# Fitting a minibinder to a YkgJ family protein

How does a small protein grip a surface where greasy side chains lie among threonines and charged groups? This mostly helical site on a YkgJ family cysteine cluster protein from Myxococcales poses that problem: covering nonpolar atoms is generally favorable, while stripping water from polar ones is costly.

Target sequence: MSEQDKGAARDVRERYRELAAKVDTFFTRVQSRHGSAMQCKAGCTACCHVRLSVTALEASVIREGLAGLPEEERVRLAHRAKQGAPGACPALEADGRCAIYTWRPLVCRSHGVPIRHREPDGETSVSACEKNFEAGAGLPDVSPDCVLDQTTLSTVLGALDAAYADARGARRGERIRLDTLLGDSLL

Starting binder, 68 residues: QSRYSFSQQFMEEVLEILIKNPNLPKEELRDKAEELAKRYSAKAPDEDSIGSFTVEELMQAVDFFLDF

The two are predicted to dock like this:
């Protein structure tokens, strides 16, 4: 890669970190205004029961974070990831905390907030984690500036990931399973 | 063309402007993005029920990204 290509890839990664921080800020605002309707706190694992795939851009940030973990933590994560147990994210620790919380994928940052979706029939709807907002019954009371547009989030992440692929001369649209990413952290 | 693909193409063009002009003030980038959004909105009038975006919808991604 040329120096210009390395600089472009670094700039895109910085923009992703800013995006992630904006989503965290959005979550904090929702929690500040509607926290009594939310169960998102340490020990809640509702969103940790799926096998996630991430963009190459997200994977690059997670790899950097994993490289900074103590070796014994990386070994534990790699072993858990390679066991392949269905239904639980390999990053989930026994005490209910996420081992990669600081570098978690974008979807894990937004899961607990109300999200506006566009349905296949063209209509929009708002949904949230089943543990929040009385499983949907409380959503009509949510402030409009506390509803995150799914298309906005996916549009910005998708564009950044495409730019990241271009800067690296890589194929656009690559998805990497989180368990593969964590399992390979020692290699 | 899906709605996600269309809005993503728009945002990719906005990012290309930024990458090629890293010192561009964000107010100027927003102005360029809005002009681009007008062209994108005009291209798919027949997609209003499922595929088209208004200028306001396209600019939500830009404004979220730029902190407007």
């Amino acid at each position: 890669m040329s120096e210009q290509d390395k600089g472009a890839a670094r700039d895109v990664r910085e923009r992703y970190r800013e995006l992630a921080a904006k989503v965290d800020t959005f979550f904090t605002r929702v929690q500040s205004r509607h926290g009594s309707a939310m169960q998102c706190k340490a020990g809640c694992t509702a969103c940790c029961h799926v096998r996630l795939s991430v963009t190459a851009l997200e994977a690059s940030v997670i790899r950097e974070g994993l490289a900074g973990l103590p070796e014994e933590e990386r070994v534990r994560l790699a072993h858990r990831a390679k066991q392949g147990a269905p239904g639980a994210c390999p990053a989930l620790e026994a005490d209910g905390r996420c081992a990669i919380y600081t570098w978690r994928p974008l979807v894990c940052r937004s899961h607990g907030v109300p999200i506006r979706h566009r349905e296949p029939d063209g209509e929009t709807s708002v949904s949230a984690c089943e543990k929040n907002f009385e499983a949907g019954a409380g959503l009509p009371d949510v402030s409009p500036d506390c509803v995150l547009d799914q298309t906005t989030l996916s549009t910005v992440l998708g564009a950044l990931d495409a730019a990241y692929a271009d800067a690296r001369g890589a194929r656009r649209g690559e998805r990497i399973r989180l368990d593969t990413l964590l399992g390979d952290s020692l290699l | 063309q899906s709605r996600y693909s269309f809005s993503q193409q728009f945002m990719e063009e906005v990012l290309e402007i930024l990458i090629k002009n890293p010192n561009l003030p964000k107010e100027e980038l927003r102005d360029k993005a809005e002009e681009l959004a007008k062209r994108y909105s005009a291209k798919a009038p027949d997609e209003d029920s499922i595929g088209s975006f208004t200028v306001e919808e396209l600019m939500q991604a830009v404004d979220f990204f730029l902190d407007f």

All structures and binding effects here come from computation rather than experiment. Each mutant is made from, and compared with, the baseline, meaning the best design so far.

## 1. S7M+A61L

Binder S7 hydrogen-bonds to target T155, and binder A61 rests against the same threonine. What happens when both grow, in S7M+A61L?

The pair is predicted to be neutral, so the baseline stays. M7 trades the hydrogen bond for packing against target T151, while L61 touches target T152 and T155. Gains and losses may cancel.

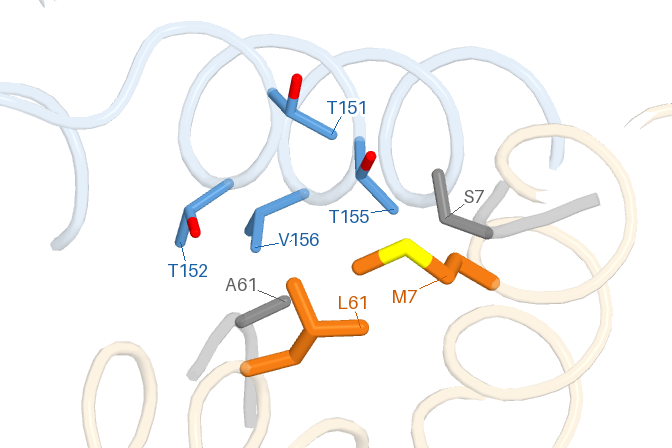
S7M+A61L near target T151, T152, T155 and V156, with old side chains gray, new ones orange and target residues blue. Only one of the repeated predictions is pictured each time, with dashes for its possible hydrogen bonds; the text follows the consensus of the predictions, so the two can differ.

## 2. Y4E

Binder Y4, in helix 1, only grazes target S154. What does Y4E do?

It is predicted to be beneficial and joins the baseline. E4 makes no steady target contact, though binder Q8 now packs against target A159. The benefit may be indirect.

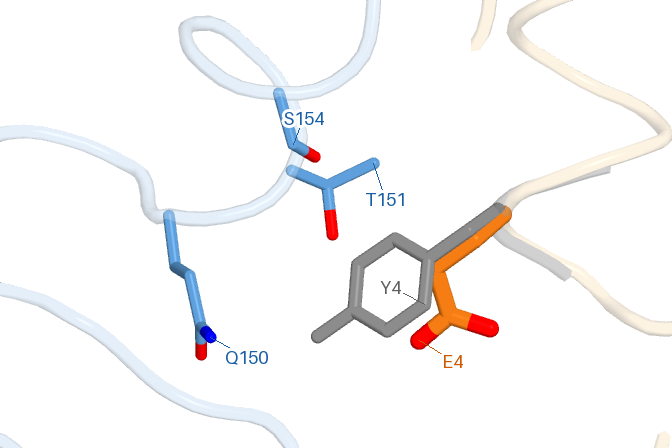
Y4E beside target Q150, T151 and S154.

## 3. I19L

Farther along helix 1, binder I19 brushes target A163. Does moving its branch point with I19L matter?

The prediction is beneficial, and the mutation is kept. The leucine packs against target V12, and binder M11 and F65 gain contacts, although binder S7 loses some packing. Leucine's shape probably suits this spot better.

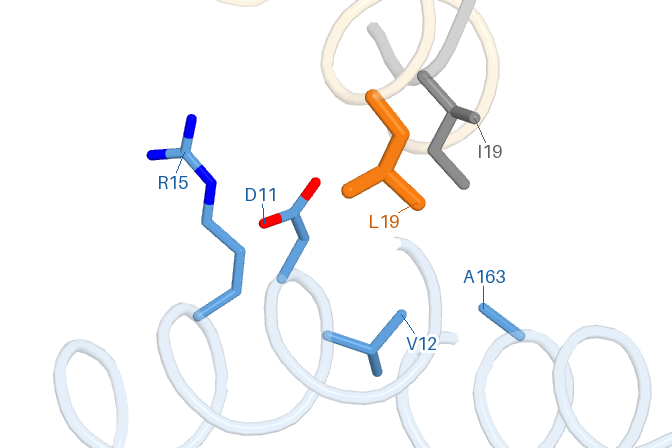
I19L among target D11, V12, R15 and A163.

## 4. R3D+D67N

Binder R3 lies against target R118, a like charge, while binder D67, in the terminal loop, forms a salt bridge with target K22. How does R3D+D67N fare?

This mutant is predicted to be deleterious and is dropped. Both new residues scarcely reach those partners. The lost salt bridge is a plausible cost, but the two effects cannot be separated.

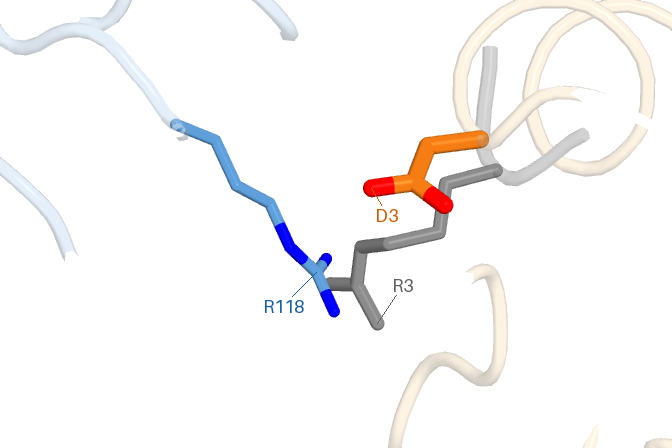
R3D with target R118.

## 5. L15Q

Binder L15, in helix 1, sits against target A159 and L160. What follows from L15Q?

A strongly deleterious effect is predicted, so leucine stays. No reliable bound arrangement emerges, leaving no contacts to inspect. A polar amide is presumably a poor cover for this nonpolar patch.

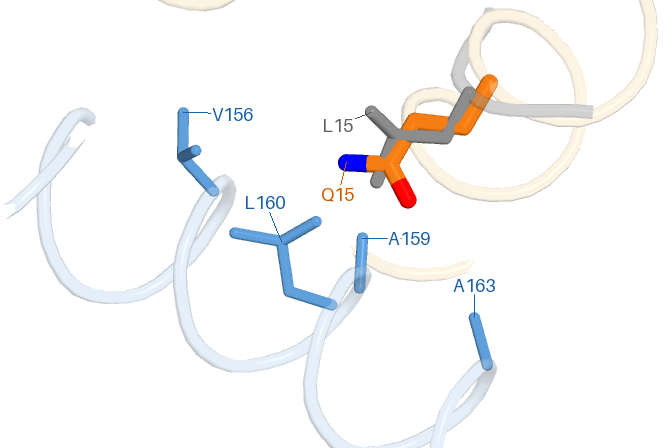
L15Q with target V156, A159, L160 and A163.

## 6. L29V+P45A

Binder L29 and P45 belong to helix 2, and neither steadily touches the target. Does L29V+P45A make a difference?

Together they are predicted to be beneficial, and both carry forward. Neither new residue joins the interface, but binder F65 gains packing against target K22. Removing a proline might steady the helix, although neither mutation is tested alone.

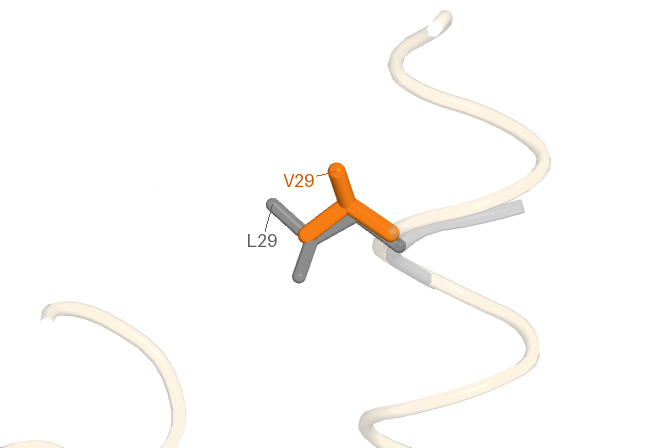
L29V, with no target residue near enough to draw.

## 7. Q60E

Binder Q60, in helix 3, skims target D149 and T152. What comes of adding a charge with Q60E?

The change is predicted to be neutral and is not adopted. E60 lies near the similarly charged target D149; water may screen the repulsion.

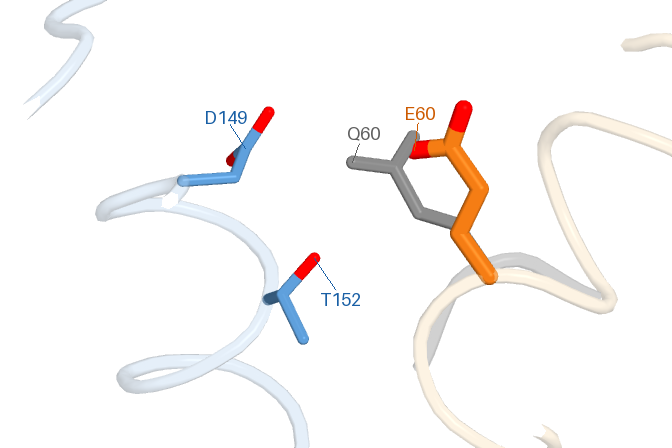
Q60E near target D149 and T152.

## 8. Q8N

Binder Q8, in helix 1, hydrogen-bonds to the backbone of target G158 and packs against target G158 and A159. What if Q8N shortens it by one carbon?

Shortening is predicted to be deleterious, so glutamine remains. N8 makes only glancing contacts, and the backbone bond disappears, as does the bond from binder S7 to target T155. The amide apparently needs glutamine's reach.

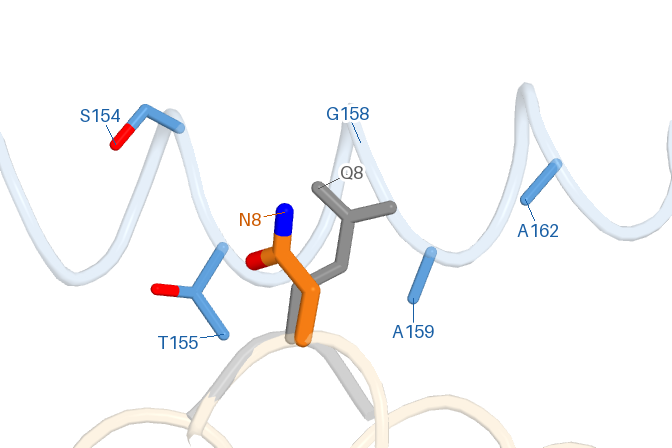
Q8N alongside target S154, T155, G158, A159 and A162.

## 9. S7A+F64L

Binder S7 hydrogen-bonds to target T155, while binder F64, in helix 3, nestles among target L19, K22, L148, T152 and L153. How does S7A+F64L compare?

It is predicted to be strongly deleterious, and the baseline holds. A7 cannot make the hydrogen bond, and L64 retains only target L19 and T152. Losing the broad ring probably matters, but S7A may share the blame.

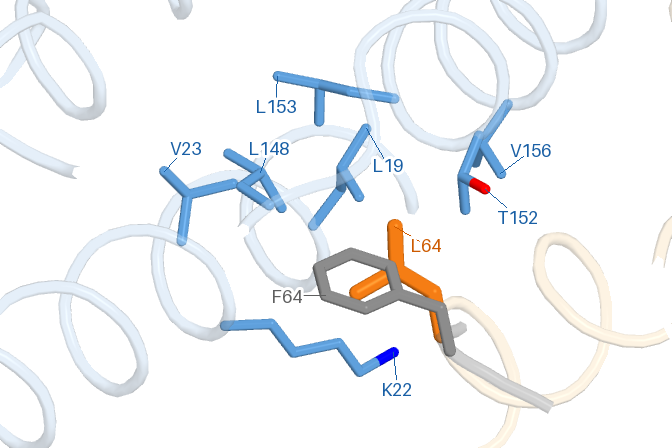
F64L among target L19, K22, V23, L148, T152, L153 and V156.

## 10. F65L

Binder F65, also in helix 3, spans target R15, L19, K22 and V156, and its backbone hydrogen-bonds to that lysine. What is the effect of F65L?

The prediction is strongly deleterious, so phenylalanine stays. L65 merely brushes target K22 and V156, and binder M11 loses that valine too. Hydrophobicity alone seems insufficient without the ring's size and shape.

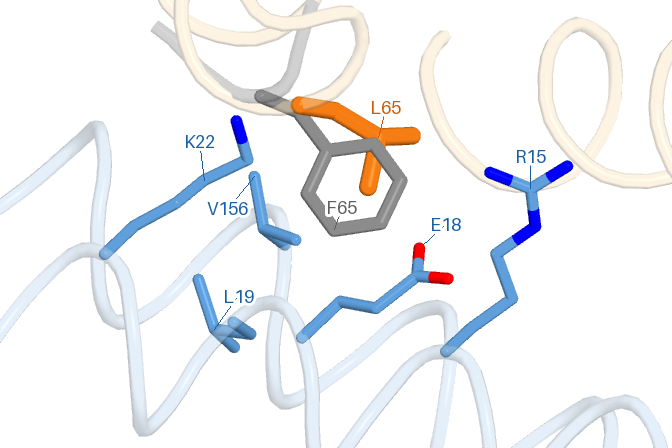
F65L facing target R15, E18, L19, K22 and V156.

## 11. R3S+F65Q

Binder R3 sits near target R118, and binder F65 covers the patch around target L19 and V156. What about small and polar replacements, respectively, in R3S+F65Q?

The combination is predicted to be strongly deleterious and is discarded. S3 has no steady contact and Q65 only skims the patch. New backbone hydrogen bonds from binder G51 and S52 to target R118 evidently fail to compensate. The missing ring is a likely cause, though R3S may contribute.

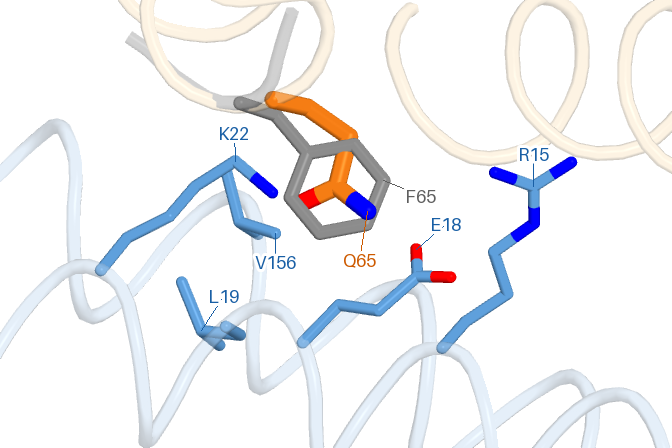
F65Q with target R15, E18, L19, K22 and V156.

## 12. R3M

Binder R3 holds a positive charge close to target R118. What happens when R3M alone removes it?

A deleterious effect is predicted, and arginine is retained. M3 has no steady target contact, and binder A61 loses its packing against target T155. Relieving repulsion would ordinarily help, so the contacts offer no clear explanation.

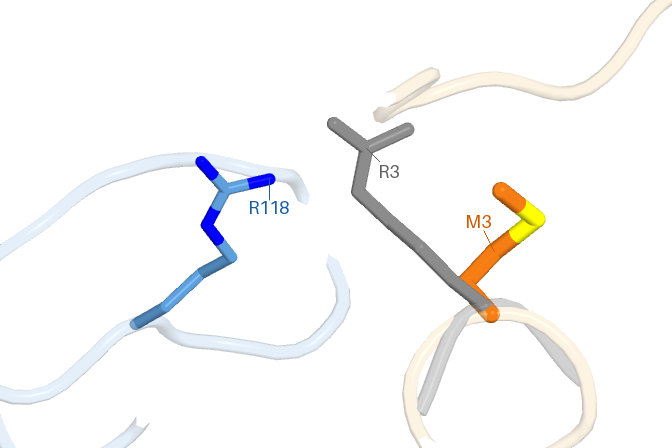
R3M beside target R118.

## 13. A61E

Binder A61 presents a methyl group from helix 3 to target T155. How does A61E turn out?

It is predicted to be strongly deleterious, so alanine stays. E61 packs against target T152 and T155, but binder S7, M11 and F64 each lose a contact. Since leucine is tolerated here alongside S7M, burying a charge seems a likelier problem than size.

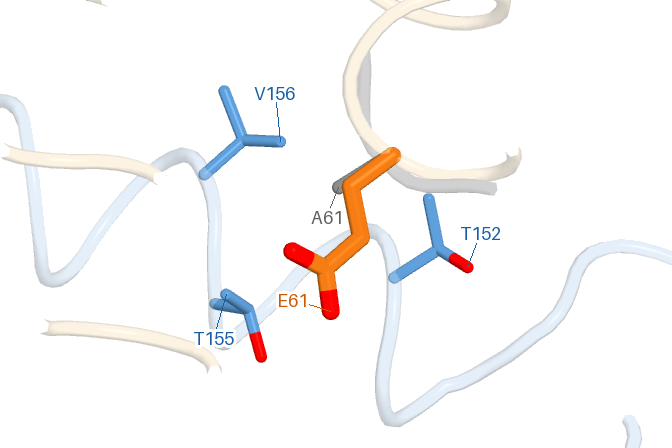
A61E against target T152, T155 and V156.

## 14. L19Y

Binder L19 now touches target D11 and V12. What does the bulkier L19Y bring?

This mutation is predicted to be deleterious and is left out. Y19 makes no steady target contact, and gains elsewhere, including a salt bridge from binder E57 to target R118, appear insufficient. The ring may not fit where leucine does.

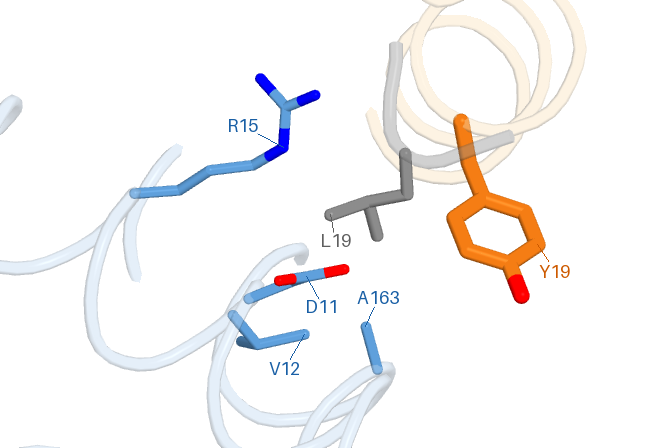
L19Y near target D11, V12, R15 and A163.

## 15. R3N

Binder R3 still neighbors target R118. How does an uncharged amide fare in R3N?

The swap is predicted to be deleterious, leaving the baseline unchanged. N3 has no steady contact, while binder E4 gains a salt bridge to target R172 and binder F53 meets target T151. These contacts do not explain the decline.

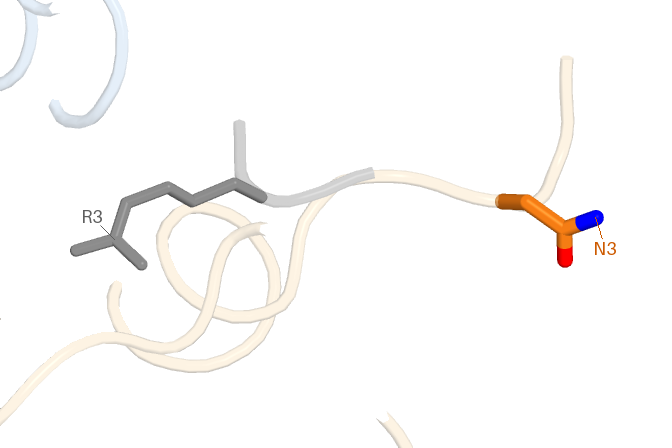
R3N, with the old binder overlaid on the new pose and no target residue near enough to draw.

## What does this target want?

The best design carries Y4E+I19L+L29V+P45A and is predicted to be far better than the start, with a confidently modelled interface.

Final sequence: QSRESFSQQFMEEVLEILLKNPNLPKEEVRDKAEELAKRYSAKAADEDSIGSFTVEELMQAVDFFLDF

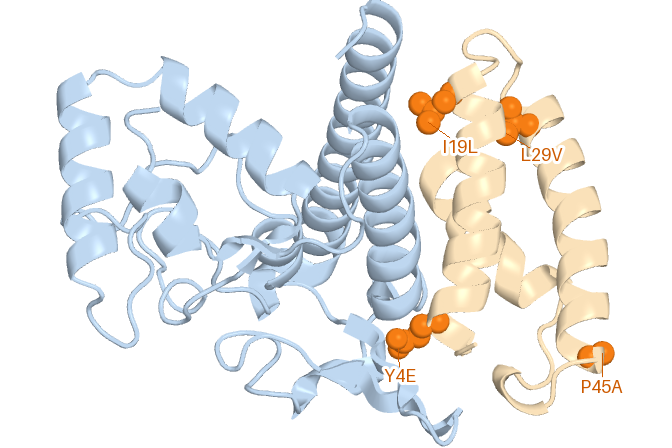
The final complex, with the target pale blue, the binder pale orange and side chains that differ from the start as orange spheres.

The predictions favor a nonpolar face built from two binder helices. In helix 3, they favor aromatic rings at F65 and probably F64, both reaching target L19 and K22, and an uncharged residue at position 61. In helix 1, they favor leucines at 15 and 19, covering target A159, L160 and V12; binder M11 also packs in the interface but is untested.

Among the binder's polar positions, the predictions favor Q8, long enough to reach the target backbone, glutamate over tyrosine at 4, and arginine at 3, for unclear reasons. The hydrogen bond from binder S7 and the salt bridge from binder D67 persist, though neither residue is changed alone. The changes to avoid, on these predictions, are a polar group at binder position 15, a negative charge at 61, tyrosine at 19, a shorter amide at 8, and loss of the ring at 65 or, probably, 64.